# Side-chain swaps in a nanobody against a *Pararhodobacter oceanensis* transglycosylase

One glutamate stood out on this mostly helical site of the *Pararhodobacter oceanensis* transglycosylase, since all three binding loops of the starting nanobody converged near it, with CDR2 and CDR3 touching it directly. All structures and binding outcomes here were computed, not measured.

Target sequence, possibly one domain of the protein: MIKAMVAALMLAALAGCGGAAPAPQEEISRLYPGETLQMRVLIRQAAQELEIPEALLHRVIQRESDYRAHARNGPYWGLMQILPQTARTMGFRGEPADLLDPEINLRYAGRYLRGAWLLSDGDLDAAVMHYARGYYYVARDRCMLVATGLLDREVNRRFG

Starting nanobody: QVQLVESGGGLVQAGGSLRLSCAVSGRISIFSSMGWFRQAPGKEREFVATIRGLLGRTLYADSVKGRFTISRDTAKNMVFLQMNSLKIEDTALYYCAVRRDFSSASRISADDYDYWGQGTQVTVSS

Predicted structure:
Amino acid sequence: MIKAMVAALMLAALAGCGGAAPAPQEEISRLYPGETLQMRVLIRQAAQELEIPEALLHRVIQRESDYRAHARNGPYWGLMQILPQTARTMGFRGEPADLLDPEINLRYAGRYLRGAWLLSDGDLDAAVMHYARGYYYVARDRCMLVATGLLDREVNRRFG
Amino acid sequence: QVQLVESGGGLVQAGGSLRLSCAVSGRISIFSSMGWFRQAPGKEREFVATIRGLLGRTLYADSVKGRFTISRDTAKNMVFLQMNSLKIEDTALYYCAVRRDFSSASRISADDYDYWGQGTQVTVSS
């Protein structure tokens, strides 16, 4: 499994050599509405760690909370609007209110989004759909329950 | 594998200061928590301070608030504990520890930490 671990940021190349670092104003002007610079740095690093496109992470965050880490809608919590049970499947062992911490949310909801990405064959729209609708049966039918972290074994259904 | 090496312990008079260092080798996630724990003879290991995540949020045991400061240098993979206004009760073996994944914004348990150093002795004399 050789995924691109190359989300090497152009920012490192811009941190220059006798030249000025990129102005903070230019970084701020590239932020989405509702996004802070601190949130951008966190999202970028999380996307690298999770091995998902940064753009995908932004799309889900925009759809789910518009960057509001403390958002709550019915049973859904935080930045990426994850169900606590889904977070527990991804390894979360805290209380639901801990999912209002953006770093905790990104870790466990991001793992779930990674699973959606693995099932999307490089299609961002498909990944957003899988995240929103759930993907257990898609993963099962593709023998990817282990790869996506939904179970510790495959439930084989052969298709002739 | 993650390996941790503490340094900076020693003997100091009450009211004095020490700075502990922890060199961390190996790869650690931006989702990790790093902390200091201590153990006096005959007592359970107790939480002292932690610094977590990319944002570097900190938490301190009540007994050390205002006297100790945790910090880190992420480029050098190091964690520090600046200990001021030391008391005889601060005498202990001090451990650096790493937790790979944190799930709580406020709850700290030694049982949740995955990697531990060998410890560095701090002795506070009157």
């Amino acid at each position: 499994m050789i995924k691109a671990m190359v989300a090497a940021l152009m920012l490192a190349a811009l941190a220059g050599c006798g030249g000025a670092a990129p102005a903070p104003q230019e970084e701020i002007s590239r932020l989405y509405p509702g996004e802070t610079l601190q949130m951008r740095v966190l999202i970028r690093q999380a996307a690298q760690e999770l091995e998902i496109p940064e753009a995908l992470l932004h799309r889900v965050i925009q759809r789910e909370s518009d960057y509001r880490a403390h958002a709550r809608n019915g049973p859904y919590w935080g930045l990426m609007q994850i169900l606590p049970q889904t977070a527990r499947t991804m390894g979360f062992r805290g209380e639901p209110a801990d999912l209002l911490d953006p770093e905790i949310n990104l870790r466990y909801a991001g793992r779930y989004l990674r699973g959606a990405w693995l099932l999307s064959d490089g299609d961002l729209d498909a990944a957003v759909m899988h995240y929103a609708r759930g993907y257990y049966y898609v993963a099962r039918d593709r023998c990817m329950l282990v790869a996506t972290g939904l179970l510790d074994r495959e439930v084989n259904r052969r298709f002739g | 594998q993650v390996q941790l090496v503490e340094s900076g312990g020693g003997l100091v008079q009450a009211g004095g200061s020490l700075r502990l260092s922890c060199a961390v080798s190996g790869r650690i996630s931006i989702f990790s928590s790093m902390g200091w724990f201590r153990q006096a003879p005959g007592k359970e290991r107790e939480f002292v301070a932690t610094i977590r995540g990319l944002l570097g949020r900190t938490l301190y045991a009540d007994s050390v608030k205002g006297r100790f400061t945790i910090s880190r240098d992420t480029a050098k993979n190091m964690v520090f504990l600046q200990m001021n206004s030391l008391k005889i009760e601060d005498t202990a073996l001090y451990y650096c520890a790493v937790r790979r994944d944190f799930s709580s914004a406020s709850r700290i348990s030694a049982d949740d930490y995955d990697y531990w150093g060998q410890g560095t002795q701090v002795t506070v004399s009157s």

Numbering is sequential along each chain, not by an antibody scheme. The glutamate, target Glu103, met binder Arg52, Leu54, Leu55 and Phe102. Each step modified the incumbent, the best design so far, and swaps were kept only where stated. Swaps always came in groups, so explanations are inferences.

## Step 1: Ile30 to Leu, Phe102 to Tyr, Ser104 to Asn

Grafting on leucine in place of Ile30, tyrosine in place of Phe102 and asparagine in place of Ser104 greatly loosened the predicted grip. The variant had no reliable placement. Binder Ile30 had rested against target Gln45 and Glu49, and Phe102 against target Glu103 and Ile104, where an added hydroxyl may have fitted poorly.

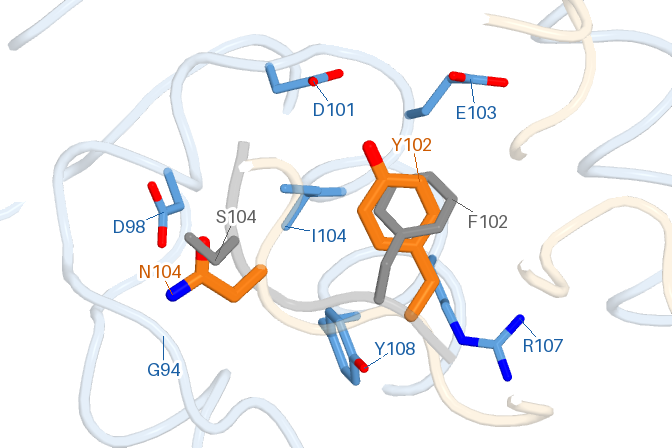
Tyr102 and Asn104 near target Asp98, Glu103 and Ile104, with old side chains gray, new ones orange and target residues blue. Each close-up shows one of several predicted models, with close polar atoms joined by dashes; the text goes by what most predictions agree on, which may be fewer bonds.

## Step 2: Ser29 to Asp, Arg52 to Ala, Leu55 to Arg

Aspartate in place of Ser29, alanine in place of Arg52 and arginine in place of Leu55 were expected to lower affinity sharply. No dependable complex emerged. Alanine could not reproduce Arg52's salt bridges to target Asp101 and Glu103, and aspartate risked repelling target Glu49, Ser29's hydrogen-bond partner.

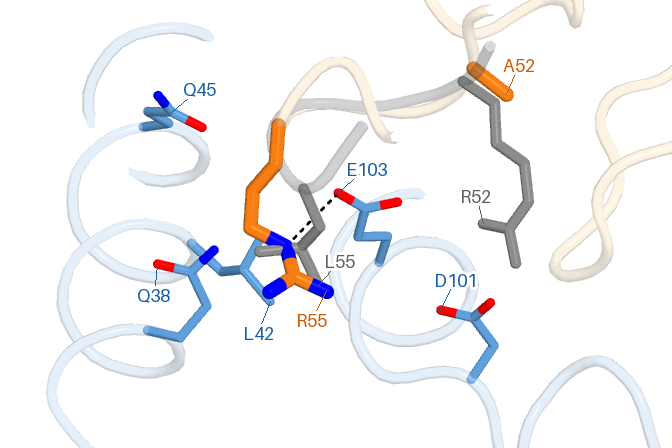
Ala52 and Arg55 with target Gln38, Asp101 and Glu103.

## Step 3: Leu54 to His, Arg57 to His, Phe102 to Trp

With histidine in place of both Leu54 and Arg57, and tryptophan in place of Phe102, the modelled binder engaged the target far less strongly. Its position was uncertain. Histidine, polar and mostly neutral, probably substituted poorly for Leu54 against target Val41 and Leu42, and for Arg57 opposite target Asp101.

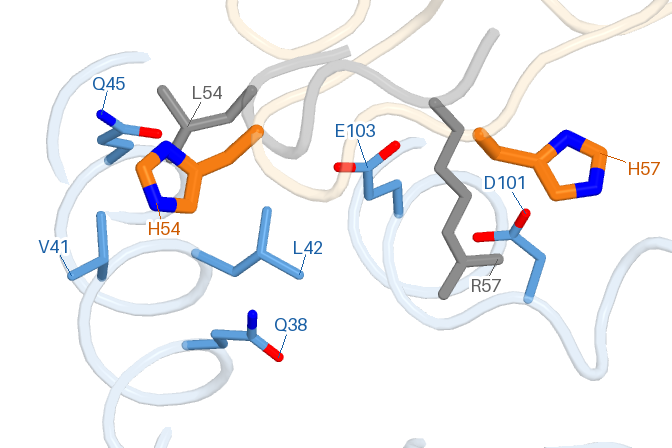
His54 and His57 with target Val41, Leu42 and Asp101.

## Step 4: Gly53 to Asp, Ser104 to Gly

In simulations, the variant with aspartate in place of Gly53 and glycine in place of Ser104 bound much less favorably. It found no clear orientation, although both original residues had only grazed the target. Aspartate may have been repelled by nearby target Glu103, while glycine may have loosened CDR3.

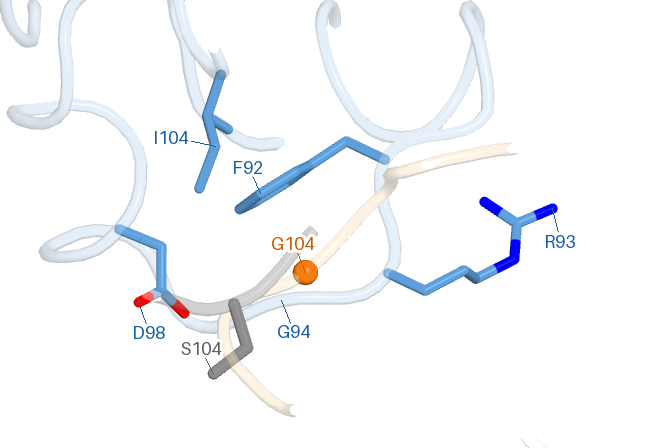
Gly104, laid onto the earlier pose, near target Asp98 and Ile104.

## Step 5: Phe31 to Asp, Leu54 to Ser, Ser103 to Ile

Aspartate in place of Phe31, serine in place of Leu54 and isoleucine in place of Ser103 were predicted to make binding far less tight. The complex was poorly defined. Two large hydrophobic side chains were gone, including the ring against target Ala46, Glu49 and Arg107. Isoleucine also lacked the hydroxyl of binder Ser103, which had hydrogen-bonded to target Tyr108.

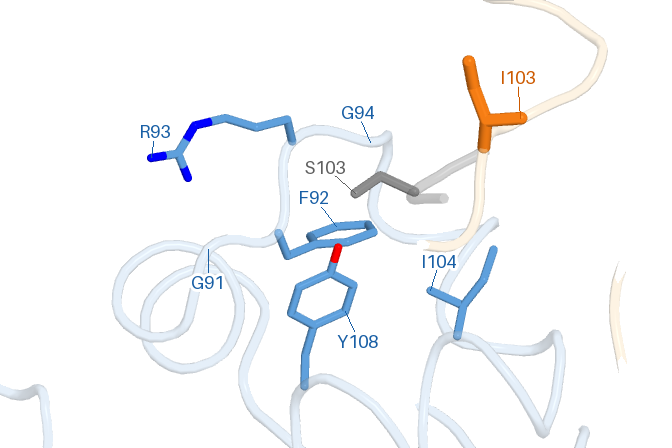
Ile103, laid onto the earlier pose, near target Phe92, Arg93 and Tyr108.

## Step 6: Arg57 to Pro, Ser103 to Ala

Proline in place of Arg57 and alanine in place of Ser103 made the nanobody a much looser predicted partner. No trustworthy arrangement was found. Proline removed the charge that paired with target Asp101 and may have distorted CDR2, while alanine removed the hydroxyl near target Arg93 and Tyr108.

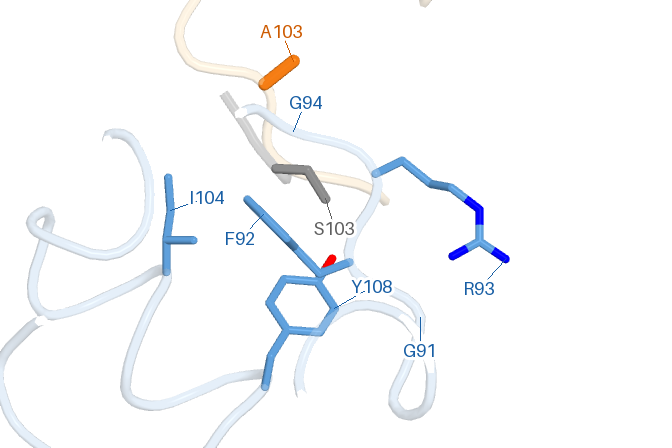
Ala103 with target Phe92, Arg93 and Tyr108.

## Step 7: Gly53 to Asn, Phe102 to Leu, Ser104 to Thr

Grafting on asparagine in place of Gly53, leucine in place of Phe102 and threonine in place of Ser104 improved the predicted grip, and this variant became the incumbent. Leu102 exchanged the ring's packing for a backbone hydrogen bond to target Tyr108, which binder Asp101 now bonded to as well. Asn53 made no lasting contact, and Thr104 only brushed the surface.

Binder Ile30 shifted its packing from target Glu49 to Ala46, and Leu54 lost a backbone hydrogen bond to target Glu103. The smaller leucine may have let the loops settle differently.

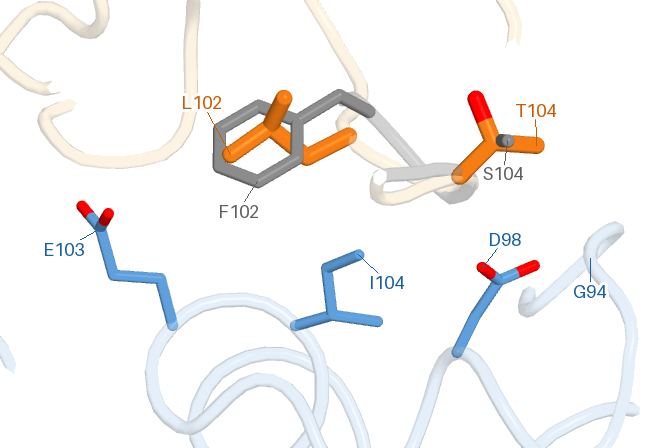
Leu102 and Thr104 with target Asp98, Glu103 and Ile104.

## Step 8: Phe31 to Tyr, Arg100 to Ser, Ala105 to Trp

Tyrosine in place of Phe31, serine in place of Arg100 and tryptophan in place of Ala105 were expected to lower affinity substantially. Tyr31 kept target Glu49 and Arg107 but lost Ala46, and Ser100 had no steady partner. Trp105 traded a backbone hydrogen bond to target Asp98 for a bond to target Asp101. Binder Leu55 and Leu102 gained packing, but Ser29 and Ile30 lost their hydrogen bonds to target Glu49, suggesting that CDR1 had been dislodged.

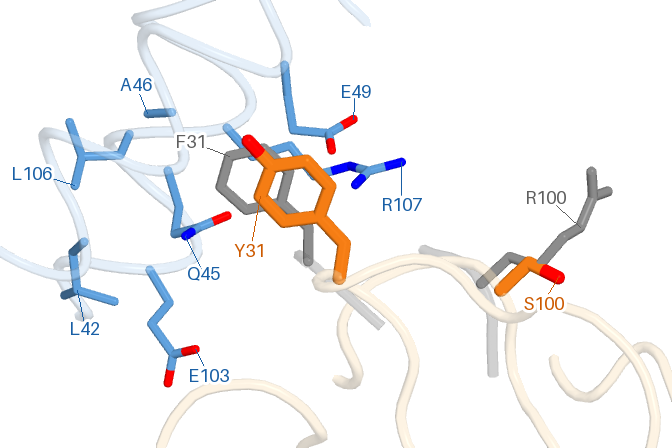
Tyr31 and Ser100 with target Ala46, Glu49 and Arg107.

## Step 9: Thr104 to Ser, Ala105 to Val

With serine in place of Thr104 and valine in place of Ala105, the modelled binder engaged the target more strongly and became the incumbent. Val105 kept the backbone hydrogen bond to target Asp98 and added packing against target Asp101, plausibly filling a little spare room. The restored serine remained peripheral.

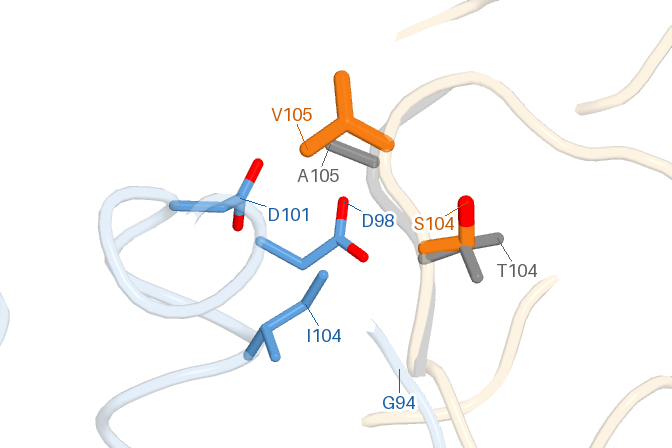
Ser104 and Val105 with target Asp98, Asp101 and Ile104.

## Step 10: Ile30 to Thr, Leu102 to Met, Ser104 to Ala

In simulations, the variant with threonine in place of Ile30, methionine in place of Leu102 and alanine in place of Ser104 bound far less favorably. It could not be placed reliably. Threonine offered less nonpolar surface to target Gln45 and Ala46, and flexible methionine may have sat less firmly than leucine against target Ile104.

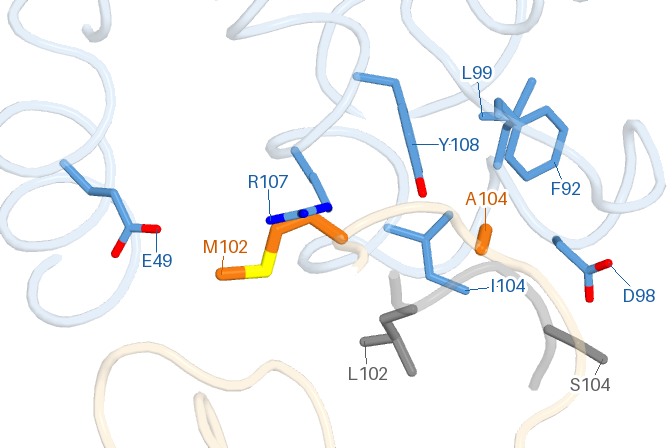
Met102 and Ala104, laid onto the earlier pose, near target Asp98, Ile104 and Tyr108.

## Step 11: Arg100 to Gln, Ser103 to Ala, Ser104 to Thr

Glutamine in place of Arg100, alanine in place of Ser103 and threonine in place of Ser104 were predicted to tighten binding, and all were carried forward. Gln100 kept the backbone hydrogen bond to target Arg107 while removing a like charge near it. Binder Leu102 gained packing against target Glu103, and Thr104 stayed marginal.

However, Ala103 gave up serine's contacts with target Phe92, Arg93 and Tyr108, and Val105 lost its own, so contacts alone did not explain the gain. Alanine's acceptance here cast suspicion on the proline in step 6, although the backgrounds differed.

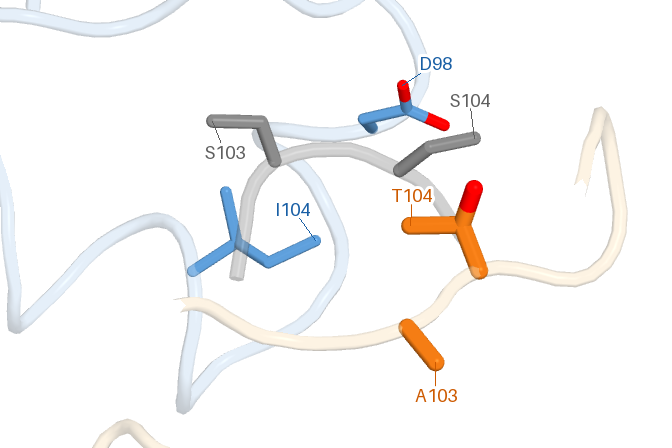
Ala103 and Thr104 near target Asp98 and Ile104, with the old binder laid onto the new pose.

## Step 12: Ile30 to Val, Thr104 to Ile, Ser106 to Ala

Valine in place of Ile30, isoleucine in place of Thr104 and alanine in place of Ser106 made a far looser predicted partner. Val30 kept the backbone hydrogen bond to target Glu49 but leaned on that residue instead of Gln45 and Ala46, perhaps lacking the reach. The new isoleucine met target Ile104, evidently without compensating, and Ala106 lost a faint contact with target Asp98.

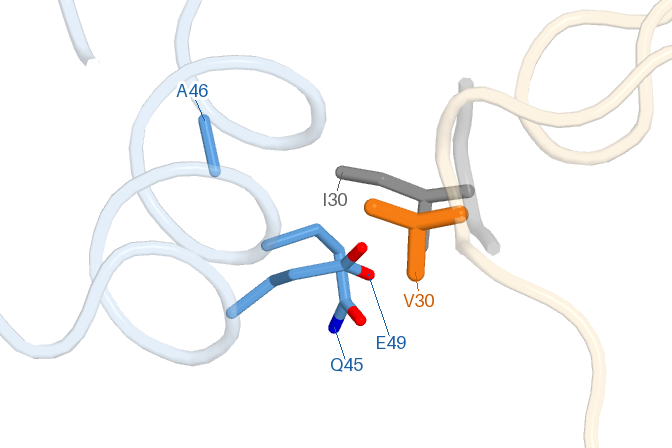
Val30 with target Gln45, Ala46 and Glu49.

## Step 13: Arg52 to Ile, Leu55 to Arg

Grafting on isoleucine in place of Arg52 and arginine in place of Leu55 greatly loosened the predicted grip. The binding geometry was unresolved. As in step 2, an arginine at 55 apparently could not make up for losing both Arg52's salt bridges and Leu55's fit against target Gln38 and Glu103.

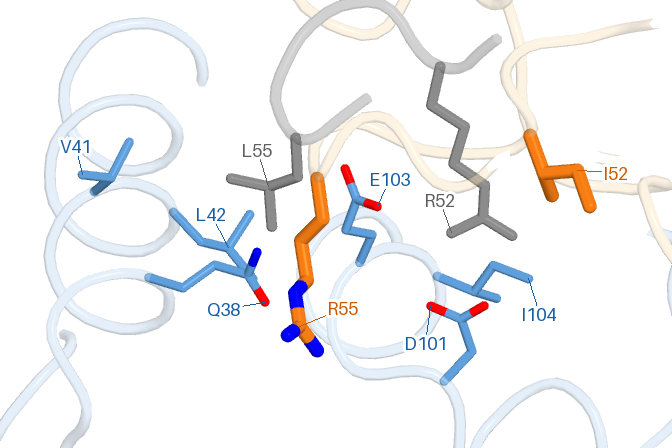
Ile52 and Arg55, laid onto the earlier pose, near target Gln38, Asp101 and Glu103.

## Step 14: Arg52 to Lys, Leu54 to Glu

Lysine in place of Arg52 and glutamate in place of Leu54 were expected to lower affinity steeply. No convincing complex formed in the model. Lysine kept the charge but lacked the broad guanidinium group suited to bridging two carboxylates. Glutamate put an acid against target Leu42, near Glu103.

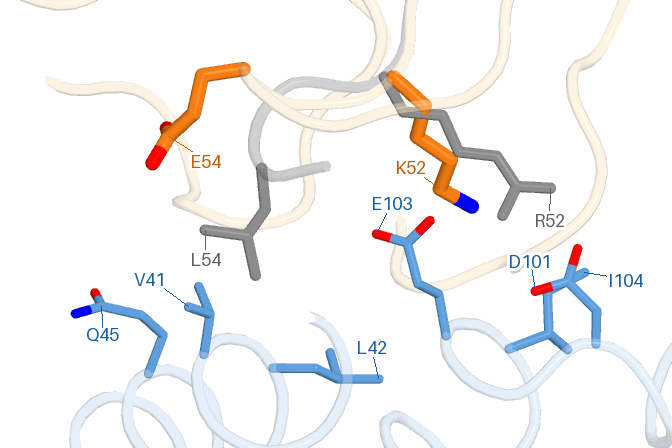
Lys52 and Glu54, laid onto the earlier pose, near target Leu42, Asp101 and Glu103.

## Step 15: Ser29 to Asp, Ile30 to Asp, Leu55 to Phe

With aspartate in place of both Ser29 and Ile30, and phenylalanine in place of Leu55, the modelled binder engaged the target far less strongly. Its placement was doubtful. Two acids replaced residues that had hydrogen-bonded to target Glu49, probably repelling it, and the ring may have crowded target Gln38.

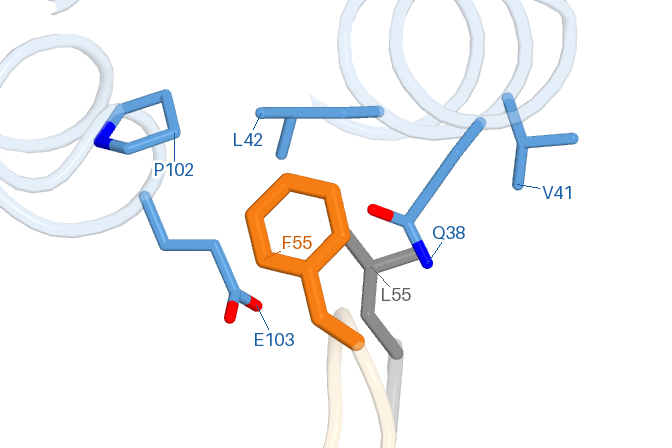
Phe55, laid onto the earlier pose, near target Gln38, Leu42 and Glu103.

## Step 16: Asp101 to Asn, Ser106 to Asn

In simulations, the variant with asparagine in place of both binder Asp101 and Ser106 bound much less favorably. Asn101 hydrogen-bonded to target Arg107, Asn106 had no stable contact, and Leu102 lost its packing against target Glu103. The aspartate had started with salt bridges to target Arg107 and Arg111 but by now made only slight contact. Its charge may still have helped, though the contacts did not explain so large a drop.

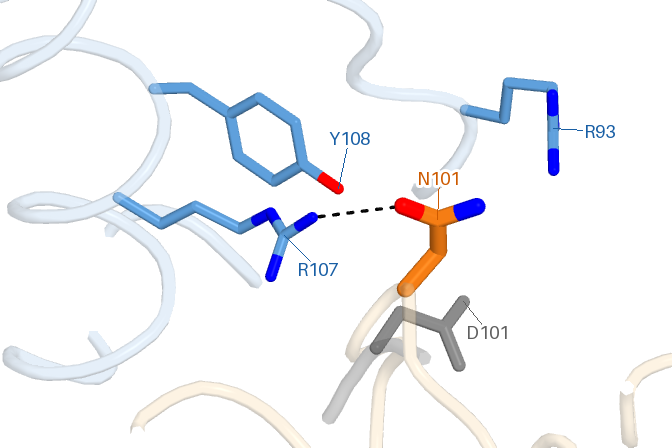
Asn101 with target Arg107 and Tyr108.

## The final design

The step 11 variant was best overall, with a confidently modelled interface and far better predicted binding than the start. It carried Asn53, Gln100, Leu102, Ala103, Thr104 and Val105.

Final nanobody: QVQLVESGGGLVQAGGSLRLSCAVSGRISIFSSMGWFRQAPGKEREFVATIRNLLGRTLYADSVKGRFTISRDTAKNMVFLQMNSLKIEDTALYYCAVRQDLATVSRISADDYDYWGQGTQVTVSS

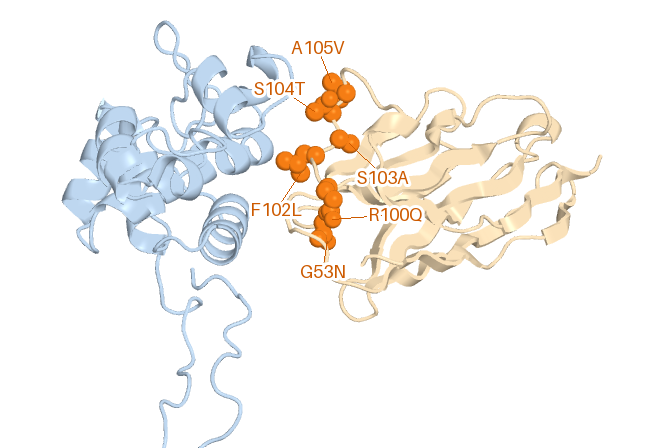
The final complex, with the target pale blue, the binder pale orange and side chains that differ from the start as orange spheres.

## What the target wants from a binder

The predictions favored leaving the CDR1 and CDR2 contact residues intact. Binder Arg52 and Arg57 supplied positive charge to target Asp101, with Arg52 also bridging Glu103. Leu54 and Leu55 supplied aliphatic packing around target Gln38, Leu42 and Gln45. Ser29 offered a neutral hydrogen bond to target Glu49, while hydrophobic Ile30 and Phe31 covered target Ala46 and its neighbors.

CDR3 was more adaptable. The favored combination had neutral Gln100 by target Arg107, a retained Asp101, Leu102 against target Glu103 and Ile104, and modest side chains at 103 to 105.

The predictions disfavored variants with new acids near target Glu49 or Glu103, replacements for either CDR2 arginine, polar residues at binder position 54, or larger rings at 31 or 102. Because no swap was tested alone, these preferences apply most securely to the combinations tried.